# A Nanobody Against a GrpE Homolog: Reading the Interface

The target is a GrpE protein homolog from Dothideomycetes, a class of fungi; GrpE proteins are known as nucleotide exchange factors for Hsp70 chaperones. The binder is a nanobody. Nothing described here has been made or assayed: the structures and the effects on binding are all computed predictions.

Target sequence: MTDKILMATLKKHGLERFDPSPELERFDPNVHEAVFQTPMPDKEDGVCFFTQQKGFLLNGRVLRAAKVGVVKNS

Starting design: QVQLQESGGGLVQPGGSLRLSCAASGSIFIPEVMGWYRQVPGKERELVATINIEGGTYFADSARGRFTISRGNAKNTVYLQMNNLKPEDTAVYYCWSVDDSPYNEQTWGQGTQVTVSS

Predicted starting complex, target first:
Amino acid sequence: MTDKILMATLKKHGLERFDPSPELERFDPNVHEAVFQTPMPDKEDGVCFFTQQKGFLLNGRVLRAAKVGVVKNS
Amino acid sequence: QVQLQESGGGLVQPGGSLRLSCAASGSIFIPEVMGWYRQVPGKERELVATINIEGGTYFADSARGRFTISRGNAKNTVYLQMNNLKPEDTAVYYCWSVDDSPYNEQTWGQGTQVTVSS
């Protein structure tokens, strides 16, 4: 409850939370931090398959990188 | 330093179920990610399931639909419920965690044997 109110207020001031793993975004060191890597032959190498911590944008700029697990197939 | 203690492995018939447990201790902080890997002799460890502190989960394709993962109320324990077990699930299962340190240090349990056989 309190988190929803805080996030709505911060969004009015340009803060947005993002999560790269539902769309299997390609790892990008400008917006993501890889906290672990693991082989997954059934997925494309270098995609974010799991999110430890969501990231934040402030007015379109990365305020905090998302902390992610990344596929590493070789 | 986080330490992981596994339990719940054993011998089960195909179609059966097992519940693995893993308790984290030895740290004032709860691990951010906990999960399970498994390893068949002669092969690399493979990820089975992960769960973050907020309850978000991931399952390998081999586990999806048959296994569930959860954390206990205090969030220092992780459980893997394995249903409809198949001979291909036979492996040593390792509890695993990643902390929120600058080096993202990984910790591994000792492993628990799961054997699915007639």

Residues are numbered sequentially along each chain, not by an antibody scheme.

In the starting model, the binder covers two target strands and the loops beside them. From CDR1, E32 lies against the target's Q52, and V33 against F50 and Q52. The framework adds Y37, which hydrogen-bonds to T38, and L47, which sits over T38, M40 and F49. In CDR2, T50 and N52 both meet F50, N52 also hydrogen-bonds to the backbone of T51, and Y58 spans M40, K43, F49 and F50. From CDR3, W96 and V98 cover F36, D100 forms a salt bridge with K67, and N104 hydrogen-bonds to E33 while resting on V35. Two spots look less comfortable: the binder's D61 is near the target's D42, and its R64 is near K43, like charges in both cases.

Each problem below changes the working design, the best version so far. Try to guess each result before reading the solution.

## The CDR2 strand

Problem: The first mutant carries I51D, N52D and Y58Q. In the working design, I51 only grazes F50, N52 touches F50 and hydrogen-bonds to the backbone of T51, and Y58 covers M40, K43, F49 and F50. What happens when all three change?

Solution: Predicted binding is far weaker, so the working design stays as it is. The model finds no reliable placement for the new side chains, and their contacts can't be read. Two acids and a polar amide probably suit the greasy surface around F50 poorly, but the mutations came together and none can be singled out.

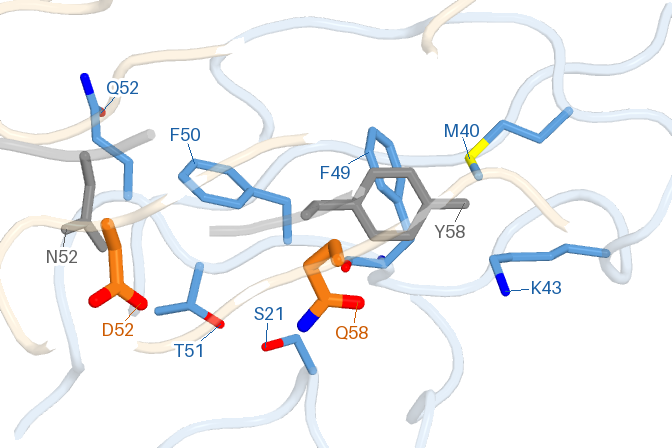
Close-up of Y58Q and N52D, with old side chains in gray, new ones in orange and target residues, including M40, K43, F49, F50 and Q52, in blue. Each close-up shows one of several predicted models, with close polar atoms joined by dashes; the text follows the consensus of the predictions, so the two can differ.

Problem: G56 sits in the CDR2 loop and makes only a glancing contact with F50. The mutation is G56A, which adds a single methyl group. Does it matter?

Solution: By the score the two designs are about level, and G56 is kept. A56 grazes F50 just as the glycine did. Elsewhere, the salt bridge between the binder's D100 and the target's K67 is no longer seen. Since the score hardly moves, that bridge may contribute little to it.

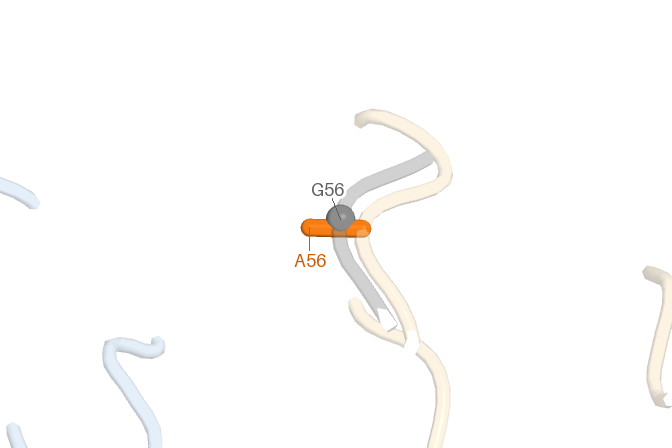
Close-up of G56A, where no target residue is near enough to be drawn.

Problem: Y58 lies across M40, K43, F49 and F50. The mutation Y58K replaces its ring with a long, positively charged chain. Help or harm?

Solution: The lysine is expected to hurt, and Y58 remains. No dependable position emerges for K58, so its contacts are unknown. A likely reason is charge: the new lysine would enter a patch that already holds the target's K43.

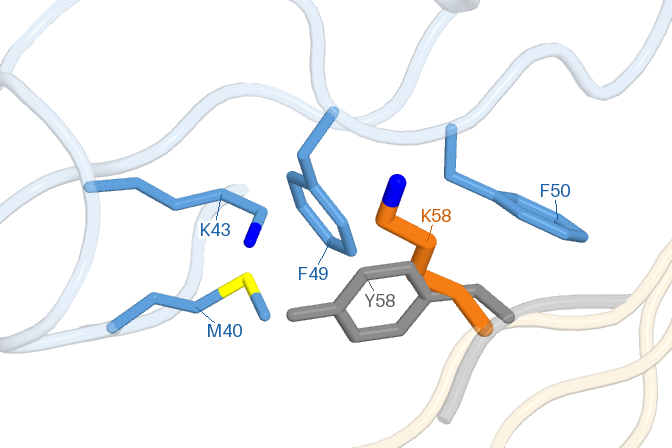
Close-up of Y58K beside the target's M40, K43, F49 and F50.

## The CDR3 loop, with position 58

Problem: This mutant combines Y58D, V98Y and D100Q. Y58 covers the M40, K43, F49 and F50 patch, V98 rests on F36, and D100 pairs with K67. How does the trio compare with the working design?

Solution: It is far inferior by the score, and none of the three is carried forward. The model gives no trustworthy pose for any of the new residues. One plausible factor is the acid at 58, which would put a charge among greasy neighbors, but the trial can't divide the blame.

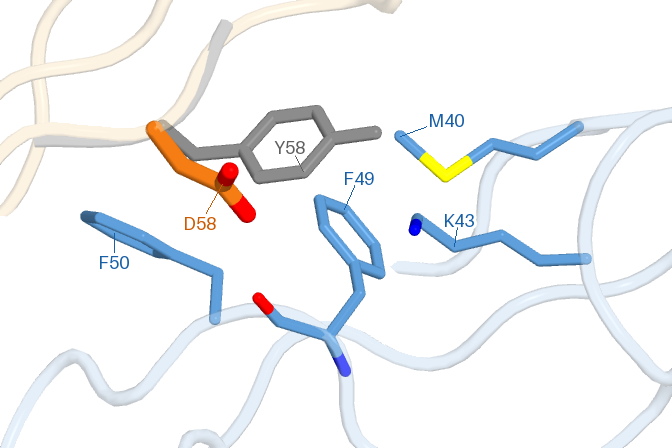
Close-up of Y58D, with the variant laid onto the earlier design's pose near the target's M40, K43, F49 and F50.

Problem: N104, late in CDR3, hydrogen-bonds to the target's E33 and rests on V35. The mutation N104D keeps the size nearly the same but adds a negative charge. What follows?

Solution: Predicted binding is weaker, and the working design keeps N104. The placement of D104 is too uncertain to list contacts. Repulsion is the probable cause, since an acid here would face the acidic E33.

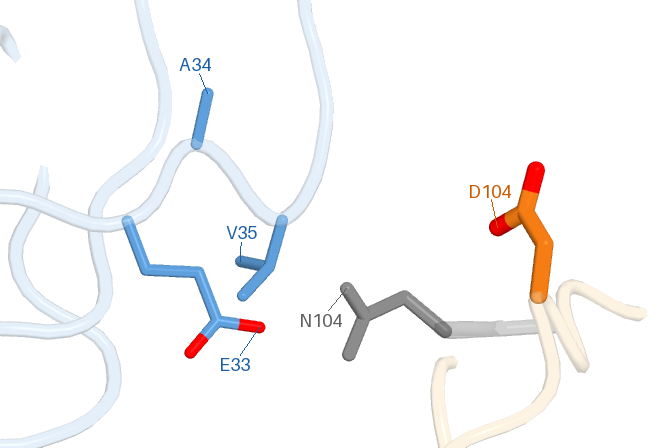
Close-up of N104D, with the variant laid onto the earlier design's pose near the target's E33, A34 and V35.

Problem: Three CDR3 positions change at once in V98P, D100E and N104H. Before the change, V98 covers F36, D100 bridges to K67, and N104 bonds to E33 and touches V35. Can the loop absorb all this?

Solution: Taken together, these mutations are expected to hurt, and all three are dropped. None of the new side chains settles in a believable position, so the contacts don't explain the result. E100 keeps the negative charge of D100, so a lost charge is not an obvious culprit, and no one mutation can be blamed.

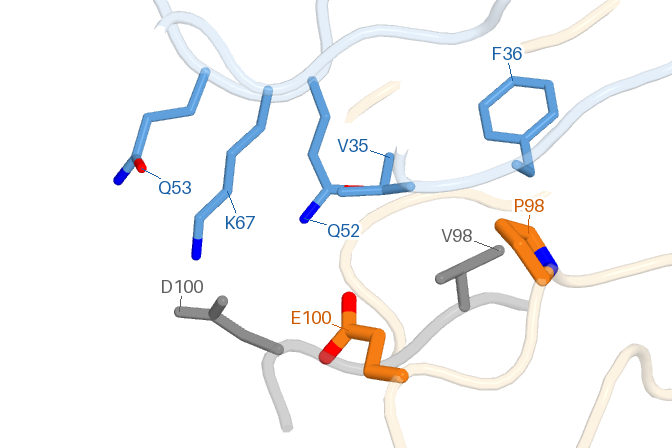
Close-up of V98P and D100E, with the target's V35, F36, Q52, Q53 and K67 drawn.

Problem: Now V98 changes alone, by V98Q. The valine is a small greasy residue resting on F36; glutamine is longer and polar. Which does the site prefer?

Solution: The valine, by a wide margin: predicted binding of the mutant is far weaker, and V98 stays. The model can't place Q98 with confidence. Because this is a single change, the loss belongs to it, and the likely reason is a polar group set against the aromatic F36.

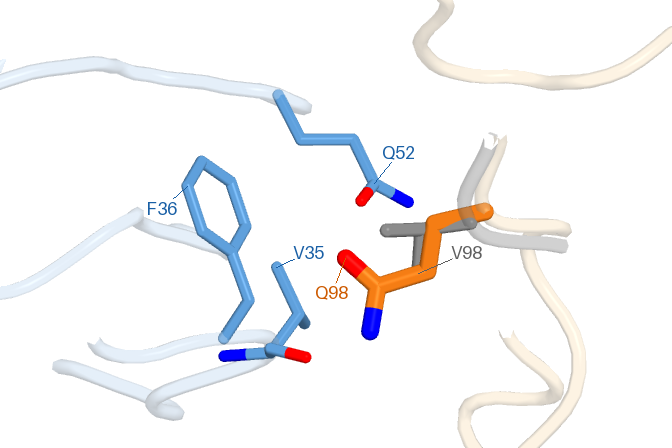
Close-up of V98Q, with the variant laid onto the earlier design's pose near the target's V35, F36 and Q52.

## Position 58 and CDR1

Problem: Y58F removes only the hydroxyl group from the tyrosine that covers M40, K43, F49 and F50. Is that hydroxyl worth having?

Solution: Apparently not. The mutant is superior by the score, and the working design now carries F58. The phenylalanine touches the same four target residues, while Y37 no longer rests against T38, though that contact seems dispensable here. The gain probably reflects a less polar side chain on a mostly greasy patch.

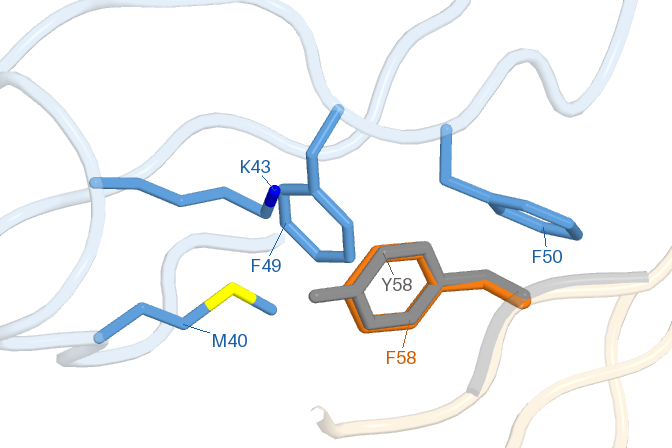
Close-up of Y58F against the target's M40, K43, F49 and F50.

Problem: In CDR1, V33 lies against F50 and Q52. The mutation V33I makes this greasy side chain longer by one carbon. Is there room for it?

Solution: There seems to be. Predicted binding is stronger, and I33 joins the working design. The isoleucine keeps F50 and Q52 and also reaches F36. Its extra greasy surface on the target's aromatic residues is the likely source of the gain.

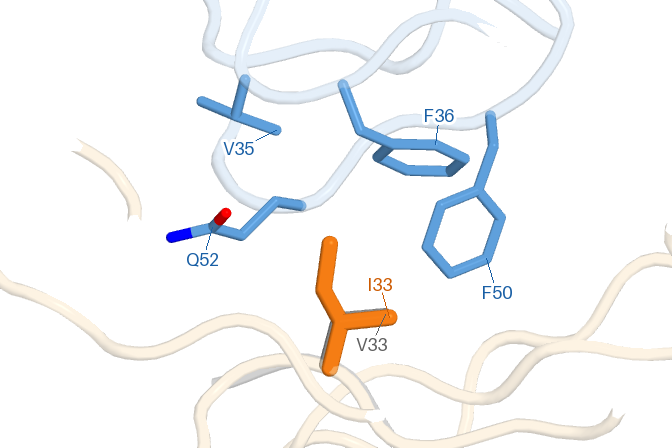
Close-up of V33I near the target's V35, F36, F50 and Q52.

Problem: Next door, E32 rests against Q52. The mutation E32T swaps a charged side chain for a smaller, neutral one. Does the design miss the acid?

Solution: E32T is expected to help, so T32 is carried forward. The threonine still touches Q52, and the binder's R64 is no longer listed close to the target's K43. The direct contact is unchanged and doesn't account for the gain; shedding a charge that had no partner on the target may be part of it.

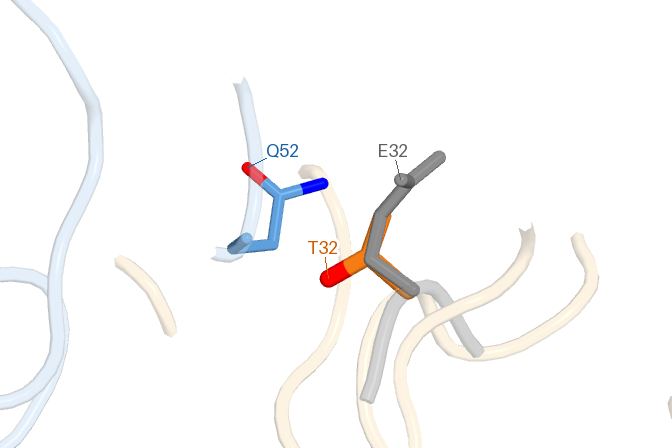
Close-up of E32T beside the target's Q52.

## Around CDR2, and the CDR3 tryptophan

Problem: T50 touches F50 from the CDR2 side. The mutation T50I offers a larger, fully greasy side chain. Do added contacts bring a better result?

Solution: Not by themselves. The score is essentially unchanged, and the working design keeps T50. I50 does reach further, touching F36 and F49 as well as F50. The contacts suggest an improvement that the prediction doesn't show, a reminder that a longer contact list is no guarantee.

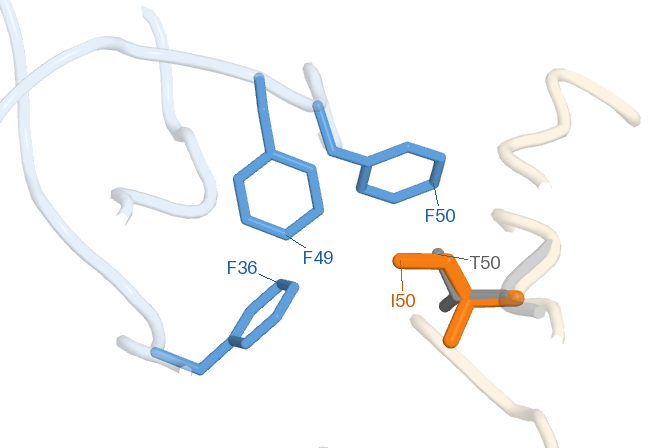
Close-up of T50I near the target's F36, F49 and F50.

Problem: E54, at the tip of CDR2, has no steady contact with the target. The mutation E54N removes its charge. Is a residue that touches nothing free to change?

Solution: Here it is not. The mutant is far inferior by the score, and E54 stays. N54 has no dependable placement, and since the glutamate had no lasting contact to lose, the interface doesn't explain the size of the drop.

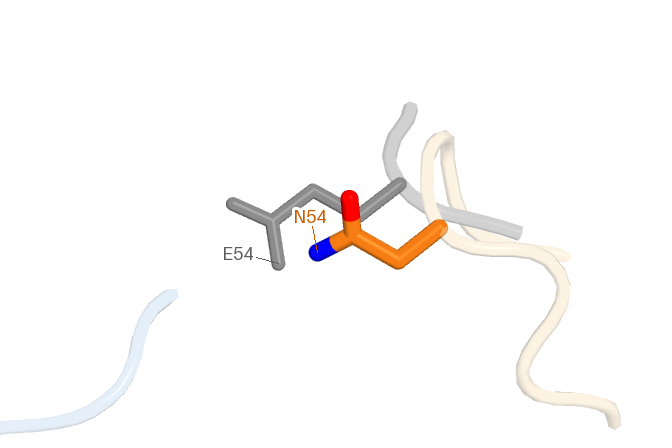
Close-up of E54N, where no target residue is near enough to be drawn.

Problem: F58 now covers M40, K43, F49 and F50. The mutation F58W installs a bigger aromatic ring. Does size add anything?

Solution: The prediction is a near tie, and F58 is retained. W58 still lies on M40, F49 and F50 but no longer touches K43. An aromatic ring of either size seems to serve this patch.

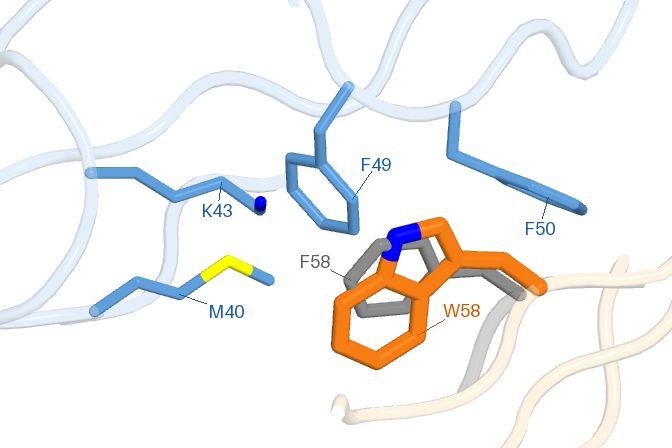
Close-up of F58W near the target's M40, K43, F49 and F50.

Problem: W96, at the start of CDR3, rests on F36. The mutation W96I keeps a greasy residue but gives up the large ring. Is greasiness enough?

Solution: It appears not to be. Predicted binding is far weaker, and W96 stays. No reliable position is found for I96. The smaller, non-aromatic side chain probably makes a poorer partner for F36.

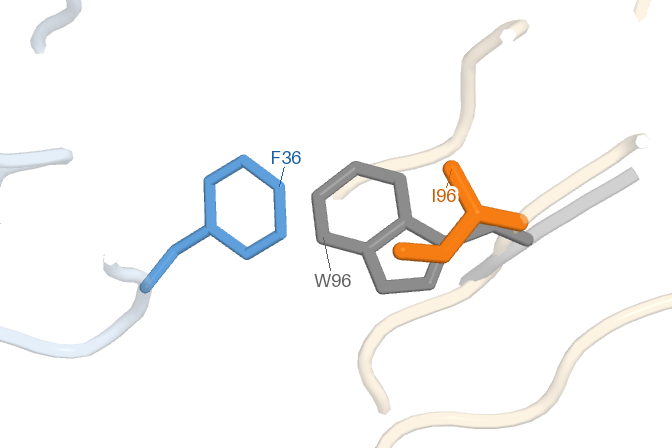
Close-up of W96I beside the target's F36.

Problem: Position 58 is tested with a flexible greasy chain, F58M. The phenylalanine it replaces meets M40, K43, F49 and F50. Can methionine stand in?

Solution: Methionine is expected to hurt, and F58 is kept. M58 touches M40, F49 and F50, the same residues that W58 reached without a loss, so the contact list alone doesn't explain the result. The missing aromatic ring is the likelier reason.

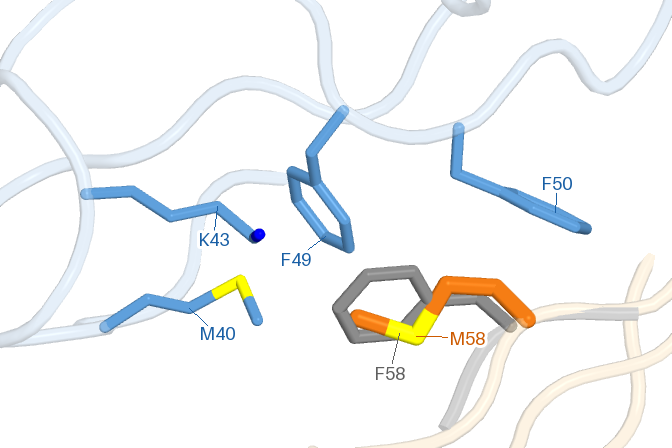
Close-up of F58M near the target's M40, K43, F49 and F50.

Problem: I51 only grazes F50. The mutation I51K puts a long, charged side chain there. Does so slight a contact leave room for the change?

Solution: The mutant is inferior by the score, and I51 remains. K51 grazes F50 just as the isoleucine did, so the contacts give no explanation for the loss.

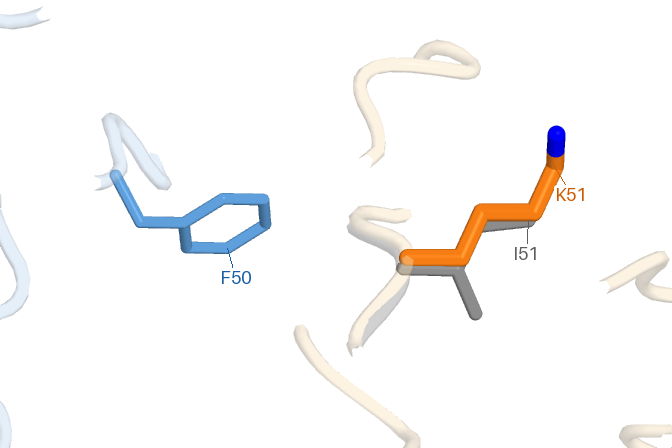
Close-up of I51K beside the target's F50.

## CDR2 and CDR3 together

Problem: This mutant joins T50I, E54N and V98L. In the working design, T50 touches F50, E54 has no steady contact, and V98 now only skims V35. What does the combination do?

Solution: Predicted binding is stronger, and all three mutations enter the working design. I50 covers F36 and F50, L98 sits firmly on V35 and F36, and N54 still has no steady contact. Nearby, L47 gains M40, and N52 moves its hydrogen bond from the backbone of T51 to that of Q52, also resting on Q52. N104 loses its hydrogen bond to E33. Fuller greasy cover of F36 may explain the gain, but the credit belongs to the set.

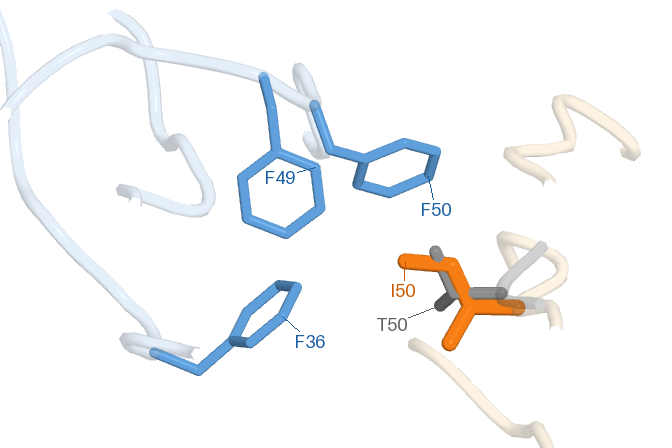
Close-up of T50I near the target's F36, F49 and F50.

## The finished design

This last version is the best overall, and by the score it is far superior to the start. It carries E32T, V33I, T50I, E54N, Y58F and V98L, and its interface is predicted with confidence.

Final design: QVQLQESGGGLVQPGGSLRLSCAASGSIFIPTIMGWYRQVPGKERELVAIININGGTFFADSARGRFTISRGNAKNTVYLQMNNLKPEDTAVYYCWSLDDSPYNEQTWGQGTQVTVSS

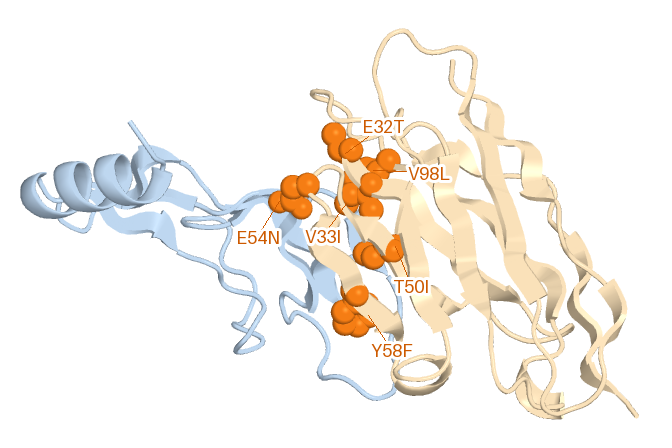
The whole final complex, with the target in pale blue, the binder in pale orange and the side chains that differ from the start as orange spheres.

## What this target wants from a binder

The predictions favor a greasy, partly aromatic surface over the target's F36, F49, F50 and M40. Position 58 calls for an aromatic ring: phenylalanine scores above tyrosine and level with tryptophan, while methionine and lysine fall behind. Position 96 wants its tryptophan over F36; isoleucine is a poor substitute. Position 33 favors isoleucine over valine.

Position 98 should stay greasy. Glutamine alone costs a great deal, while leucine appears only in a successful set, so its own share is unknown. Isoleucine at 50 is neutral alone and also part of that set.

At the edges, threonine is preferred to glutamate at 32, and asparagine to aspartate at 104, close to the target's E33. D100 can pair with K67, but its replacements were tried only in groups, and one design that lost the bridge scored about level. N52 is likewise untested alone.

What to avoid, then, is a lysine at 58 or 51, a polar residue at 98 and an acid at 104. Position 54 calls for caution: asparagine is harmful alone yet present in the best design, and the contacts don't say why.